Tuning a minibinder against a bacterial DUF6194 protein

The target was a bacterial protein containing a DUF6194 domain. Its binding site combined a patch of aromatic and other nonpolar side chains with several loops and a lysine-rich stretch at the C-terminus.

Target sequence: MKPEDIIQYVLQSYEGTVLHPNWGELGIFYNPEEKLTKGVYILTIKLKDGPNDQASNLNSDGVYRLNVAIEKDTFVKKFGSIPKRPLAGQTIEMDVNFAATDEIIPHPVYGWMSWISVINPSEQTFEELKPLIDEGYHLAVTKYKKKKI

The starting design was a helical minibinder of 69 residues: GLEKDLKKVEEAAKKAKTPKDFSKVFDMIQAFLDKYPDATDKVERALEKIPGVNVMLVSLAVDYFLDNN

A model of the two together, with the target as the first chain:
């Protein structure tokens, strides 16, 4: 799937969502009517490696990584545990190929916050992602309600 | 007060260049929000204005606070 197709799906399917470019990474936030400065992240699309996150070799043409916040219980069911926060500049301590394409993996840096990643998801893998994106949306709505204007 | 404490976070975020610096800023945002739990939008607004700041890191730090509080 193309990044544009993923973005369009989410913006059309989920009320109150906003696309925001953020320094080499596209972000979709829950921020209805843009009432807050940012709202809450639902997902991101990372298009290139950054200084804190180079684990997925994203600097090749047409390579991108979709990153989604999911519930801790769902993360544990998929991966067995929540990893420890890594030391600065390192990835989470899990036996995972963080450059694997079309595979649901823990986020290389933010998996300890129950974020997942998929590099270049196929349509089939994206169908598996839809219920996880739904989790990310509802998590964002819940967190948004805790924020004060 | 809040504005003085917020300025300390702003100065650290402004100077942050290495993964160790980013980890420190994340922790400083947690400490700030532990003291001022209603200031989530204020800290994001202040840090977003700083040229070259890692805005995703800031948003994820606030997200982590909200998830655990």
């Amino acid at each position: 799937m193309k990044p544009e197709d993923i973005i369009q799906y989410v913006l059309q399917s989920y009320e109150g969502t906003v696309l925001h470019p953020n320094w080499g990474e596209l972000g979709i936030f829950y921020n209805p009517e843009e009432k807050l400065t940012k709202g809450v992240y639902i997902l991101t699309i990372k298009l290139k490696d950054g200084p804190n996150d180079q684990a997925s070799n994203l600097n090749s043409d047409g390579v991108y990584r979709l990153n989604v916040a999911i519930e801790k219980d769902t993360f544990v069911k998929k991966f067995g545990s929540i990893p420890k926060r890594p030391l600065a500049g390192q990835t989470i301590e899990m036996d995972v190929n963080f450059a694997a394409t079309d595979e649901i993996i823990p986020h290389p840096v933010y998996g300890w916050m129950s974020w997942i990643s998929v590099i270049n998801p196929s349509e089939q893998t994206f169908e598996e992602l839809k219920p996880l994106i739904d989790e990310g949306y509802h998590l964002a709505v819940t967190k948004y309600k805790k924020k004060k204007i | 007060g809040l504005e003085k404490d917020l300025k300390k976070v702003e100065e650290a975020a402004k100077k942050a260049k290495t993964p160790k610096d980013f980890s420190k800023v994340f922790d400083m945002i947690q400490a700030f929000l532990d003291k001022y739990p209603d200031a989530t939008d204020k800290v994001e607004r202040a840090l977003e204005k700083i040229p070259g700041v890692n805005v995703m890191l800031v948003s994820l730090a606030v997200d982590y606070f909200l998830d655990n509080n």

All structures here were computer models, and the binding outcomes were predicted from them rather than measured.

At the start, the binder's helix 4 laid M56, L60 and Y64 across target residues Y41, Y110, W112, M113 and W115, while its far end met target K143, K146 and K147. Helix 2 held target R85 through hydrogen bonds and a salt bridge, and helix 3 ran past target L36, T37 and K38. Each step below mutated the binder and was compared with the running best, initially the starting design.

Step 1 was F22Y/E44V/L66P. Binder F22 had rested on target P51 and N52, E44 had formed a salt bridge with target K147, and L66 had lain against target K143, K146 and K147, with a backbone hydrogen bond to K146. Predicted binding was greatly reduced. The variant could not be placed reliably on the target. Proline probably disrupted helix 4, although removing the charge at position 44 may also have hurt.

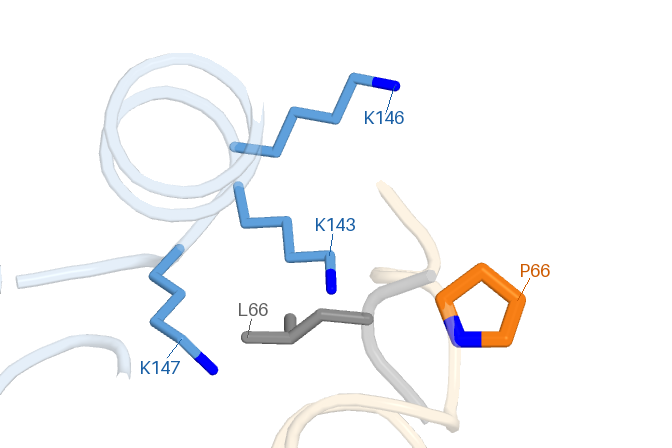
L66P beside target K143, K146 and K147, with the old side chain in gray, the new one in orange and target residues in blue. The close-ups each come from a single predicted structure, whose polar contacts are dashed; some don't hold up in repeat predictions, and the text doesn't count them.

Step 2 made L66Y alone, replacing the same leucine among the target's lysines. Computed binding went down. Tyrosine kept contact with target K147 but lost K143 and K146, including the backbone hydrogen bond. Elsewhere, binder N54 and V55 gained contacts while S23 lost its backbone hydrogen bond to target R85. The larger ring may have fitted poorly and nudged the rest of the interface.

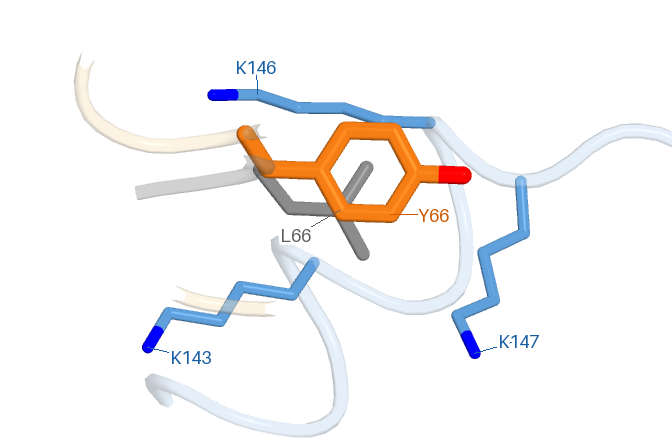
L66Y with target K143, K146 and K147.

Step 3 tried T40V/L60H/D63R. Binder T40 had touched target K147, L60 had sat on target Y110, M113 and W115, and D63 had paired with the charge of target K143. The combination was predicted to be severely damaging. No dependable bound arrangement emerged. A polar histidine on the nonpolar patch and an arginine facing a lysine were both plausible causes.

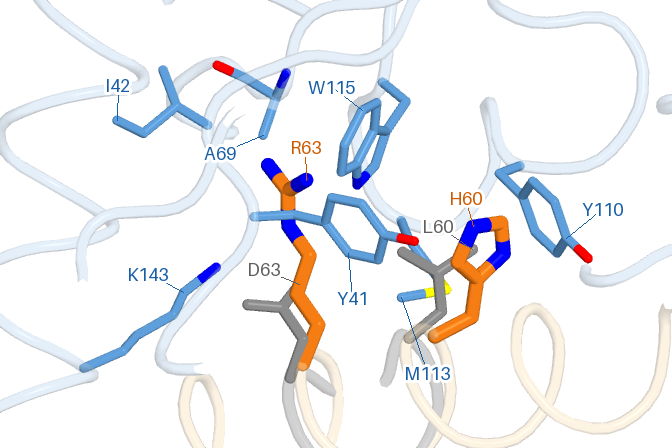
D63R and L60H, overlaid on the earlier design's pose, near target Y41, Y110, M113, W115 and K143.

Step 4 introduced E48F in helix 3, where the glutamate had made a salt bridge with target K38. Predicted binding improved, and this variant became the running best. Phenylalanine lay against both T37 and K38 of the target, while binder M56 traded target E25 for Y110 and W115. Lysine has a long hydrocarbon stem beneath its charge, and covering that stem and the neighboring threonine may have been worth more than an exposed ion pair.

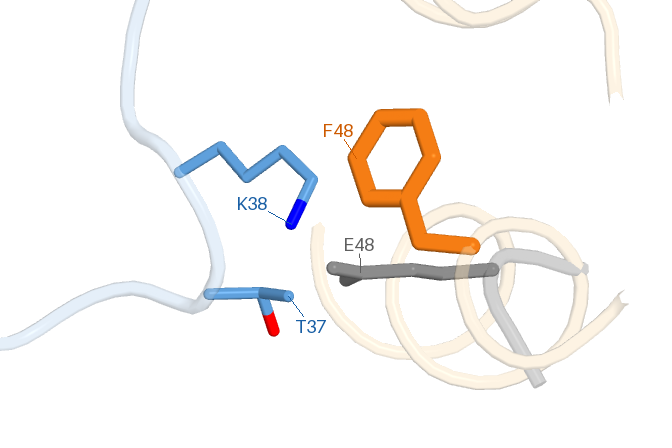
E48F next to target T37 and K38.

Step 5 combined D38E/L57V/L60I. In the binder, loop residue D38 had touched target K148, L57 had grazed target Y110, and L60 had occupied the nonpolar patch. Predicted binding was essentially unchanged, so the mutations were not kept. E38 and I60 retained their predecessors' partners, and V57 stayed at the margin. These substitutions apparently preserved the chemistry that mattered.

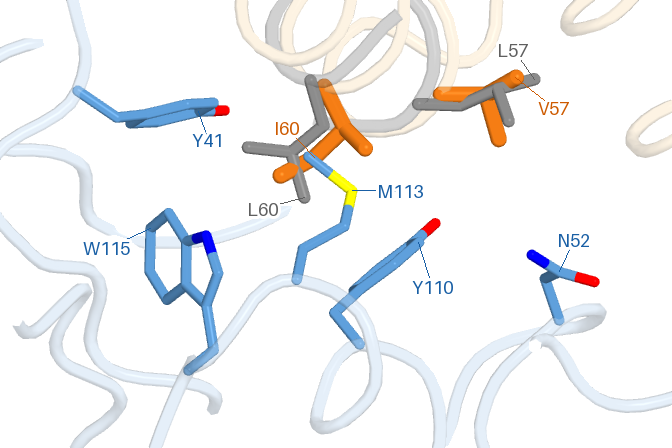
L60I and L57V among target Y41, N52, Y110, M113 and W115.

Step 6 was F48L/L57A/L66Y. Binder F48 had covered target T37 and K38, L57 had skimmed target Y110, and L66 had engaged target K146 and K147. The variant underperformed badly in silico. L48 reached only target K38, Y66 lacked the backbone hydrogen bond, and binder F22 came away from target P51 and N52. L66Y had already been unfavorable alone, and shrinking the other side chains may have added to the cost.

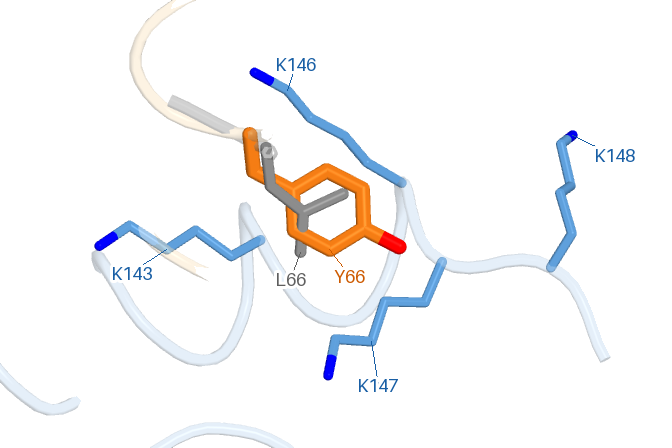
L66Y alongside target K143, K146, K147 and K148.

Step 7 placed two tryptophans with F22W/T40W. Binder F22 had contacted target P51 and N52, while T40 by then only brushed target K147 and K148. Computed binding went up, and both mutations joined E48F in the running best. W22 leaned on target N52, W40 lay against target K147, and binder D63 gained a salt bridge to that lysine, although binder D41 lost contacts with target L36 and T37. Closer engagement of K147 may have helped, but neither tryptophan was tested alone.

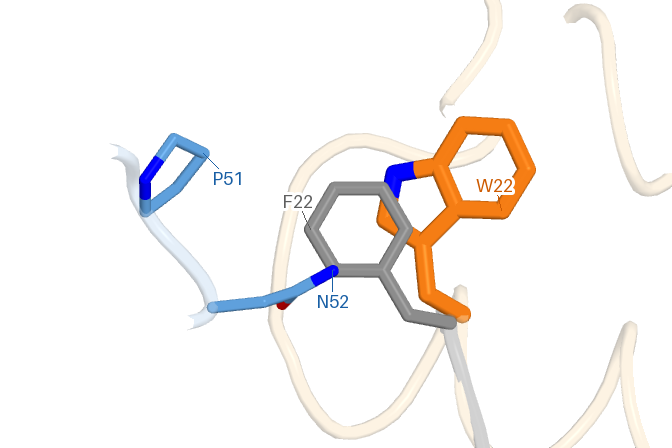
F22W with target P51 and N52.

Step 8 tried W22F/V43L/L60M. Binder W22 had touched target N52, V43 had no lasting contact with the target, and L60 had rested on target Y110, M113 and W115. Predicted binding was reduced. F22 regained target P51, L43 remained off the interface and M60 kept the same partners, so the contacts did not explain the drop.

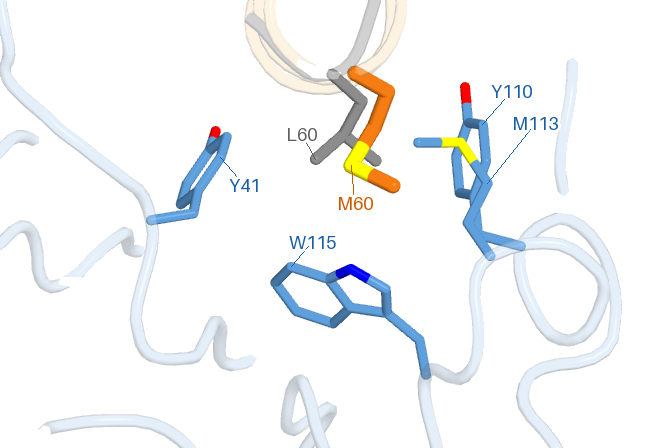
L60M among target Y41, Y110, M113 and W115.

Step 9 made the single mutation L57N, at a helix 4 position that had only glanced off target Y110. It was predicted to be tolerated, with no clear gain, and the running best stayed as it was. Asparagine made the same faint contact. Position 57 seemed peripheral enough that it did not need a nonpolar side chain.

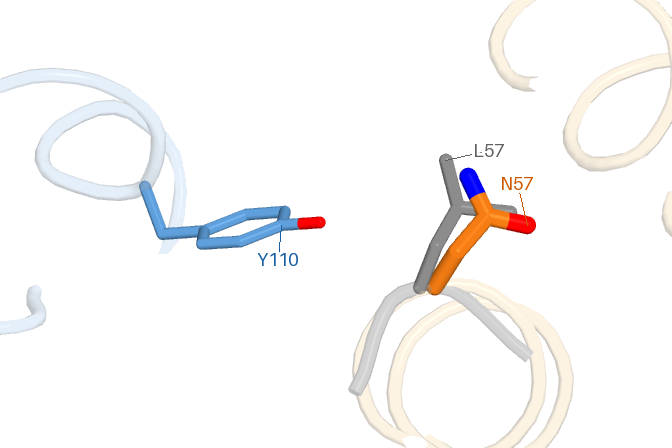
L57N near target Y110.

Step 10 combined P19T/W22Y/L66Q. Binder P19 had nestled against target A88 and G89, W22 had met target N52, and L66 had touched target K147 while making its backbone hydrogen bond to K146. Computed binding went down sharply. The binder shifted on the target: T19 lost steady contact, Y22 moved to target A88, and Q66 hydrogen-bonded to target K147 instead of K146. The bonds from binder S23 to target R85 and the salt bridge from binder E44 disappeared. Altering both helices at once probably unseated the binder, though no single mutation could be blamed.

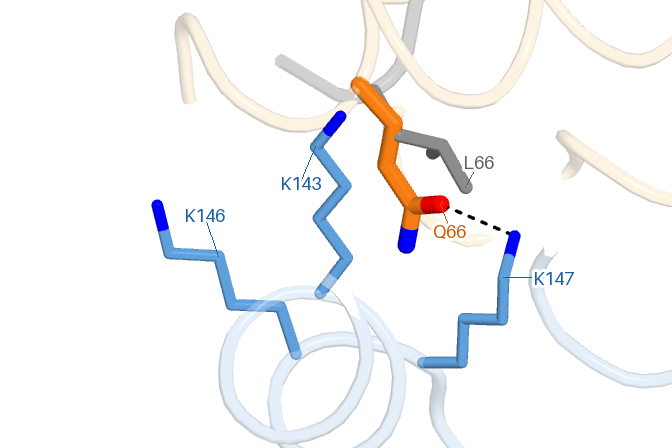
L66Q with target K143, K146 and K147.

Step 11 was K17R/N54G/D67S. Binder loop residues K17 and N54 had lightly touched target P51 and N52, respectively, and D67 in helix 4 had formed a salt bridge with target K143. This set was predicted to be highly damaging. Neither new loop residue held a contact, and S67 only brushed target K143 and K146. Losing an acid beside those lysines was a likely cause, and glycine may also have loosened its loop.

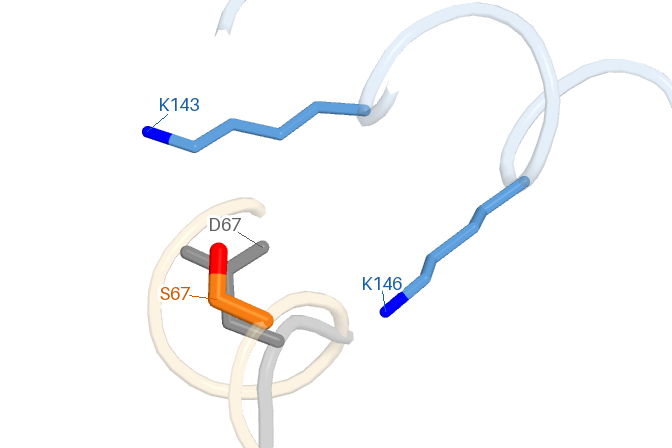
D67S near target K143 and K146.

Step 12 introduced W40S/D41V/Y64L. Binder W40 had lain on target K147, D41 had kept only a slight touch on target T37, and Y64 had covered target W112 and M113. The variant outperformed the running best in silico and replaced it. S40 made little contact, but V41 reached target L36 and K147, and L64 kept the tyrosine's partners. Binder V55 also gained target Y41. Replacing an underused acid with a nonpolar side chain may have made the tryptophan dispensable, although leucine at position 64 could also have contributed.

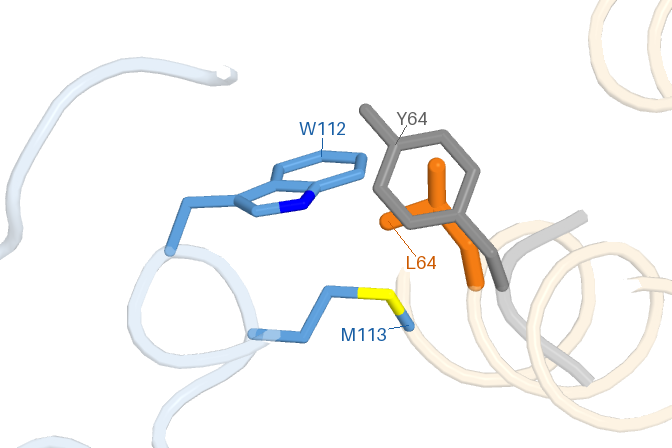
Y64L against target W112 and M113.

Step 13 paired L64V/L66F in helix 4. Binder L64 had touched target W112 and M113, and L66 had met target K146 and K147. Predicted binding was reduced. Both replacements kept those contacts, including the backbone hydrogen bond, leaving no obvious explanation. A poorer fit for a ring at position 66 would agree with L66Y, but valine is also less favorable in a helix than leucine.

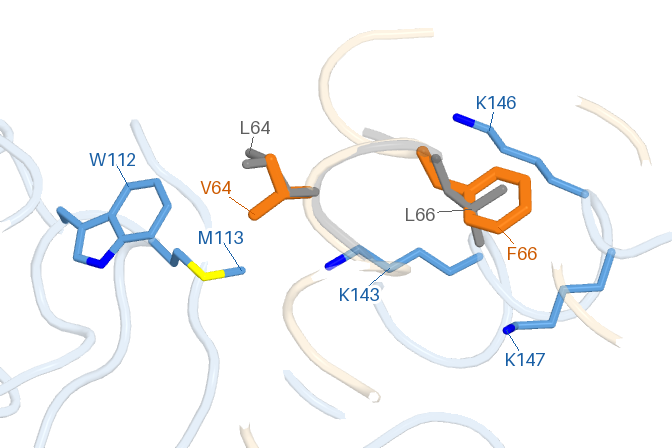
L66F and L64V with target W112, M113, K143, K146 and K147.

Step 14 tried D21E/S40I/V41I. Binder D21 had made no steady contact, S40 had grazed target K147, and V41 had touched target L36 and K147. Computed binding stayed about level, and the mutations were not carried forward. I40 settled on target K147 and I41 on target L36 and I149, while binder D38 lost target K148. This end of helix 3 appeared to allow several comparable ways of packing.

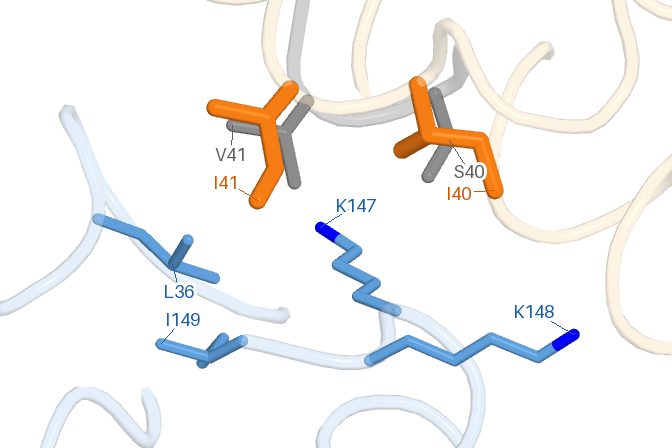
V41I and S40I beside target L36, K147, K148 and I149.

Step 15 was R45T/M56L/L60T. Binder R45 had skimmed target T37, M56 had spanned target Y41, T44, Y110 and W115, and L60 had covered target Y110, M113 and W115. The variant underperformed in silico. T45 remained marginal, L56 no longer reached target T44, and T60 lost target M113. The shorter side chains, one of them polar, probably filled the central patch less completely.

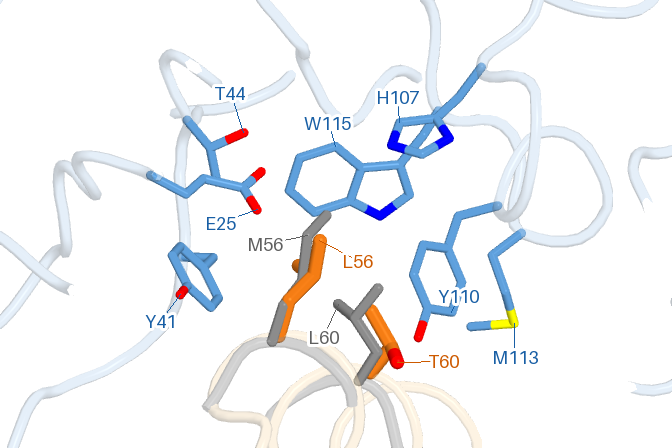
M56L and L60T with target residues including Y41, T44, Y110, M113 and W115.

Step 16 made V55L/M56H in helix 4. Binder V55 had rested on target K38 and Y41, next to M56 on the central patch. Computed binding went down. L55 kept the same partners, while H56 retained the target's aromatic residues but lost T44. Binder F26 gained a contact with target M113. Histidine may have been too polar and rigid to stand in for methionine, though its effect was not isolated.

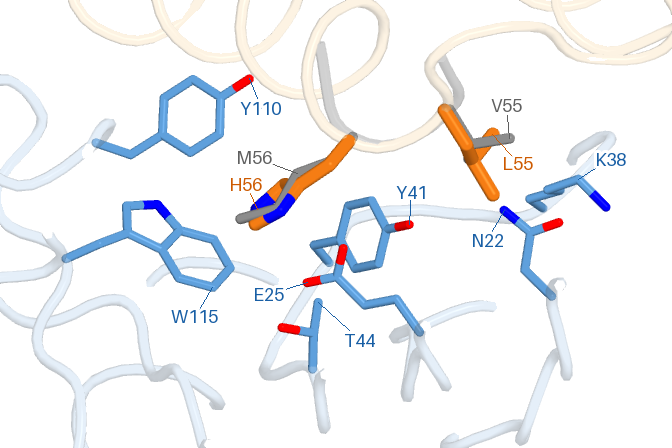
M56H and V55L with target residues including K38, Y41, T44, Y110 and W115.

The best design overall came from step 12, and its predicted binding was greatly improved over the start, with a confidently modeled interface. Relative to the starting design it carried F22W/T40S/D41V/E48F/Y64L.

Final sequence: GLEKDLKKVEEAAKKAKTPKDWSKVFDMIQAFLDKYPDASVKVERALFKIPGVNVMLVSLAVDLFLDNN

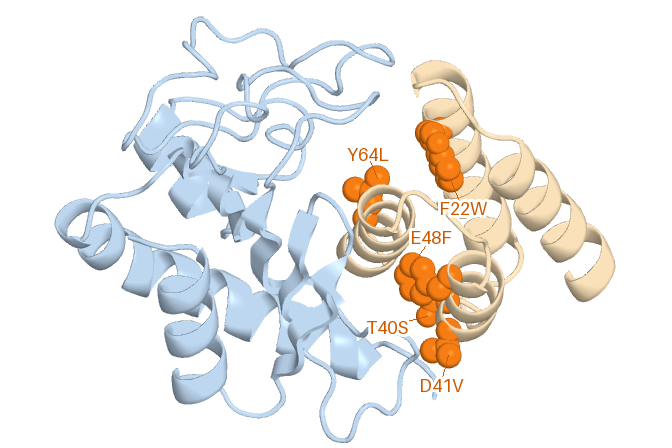
The final complex, with the target in pale blue, the binder in pale orange and side chains that differ from the start as orange spheres.

The predictions favor a nonpolar face on binder helix 4 against the target's aromatic patch: methionine at 56, leucine or isoleucine at 60, and leucine at 64. Around the target's C-terminal lysines, they favor leucine at binder position 66 and acids at 44, 63 and 67. On helix 3, phenylalanine at 48, facing target T37 and K38, has the most direct support, and valine or isoleucine at 41 suits target L36. On helix 2, the best design kept P19 against target A88 and G89, and S23, F26 and D27 around target R85. It also kept W22, though that residue was not among its main contacts. Binder positions 40 and 57 appear permissive.

The predictions argue against tyrosine at binder position 66. With less certainty, because those mutations came in groups, they also disfavor proline, glutamine or phenylalanine there, shorter or polar side chains at 56 and 60, and removing or reversing the negative charges that face target K143 and K147.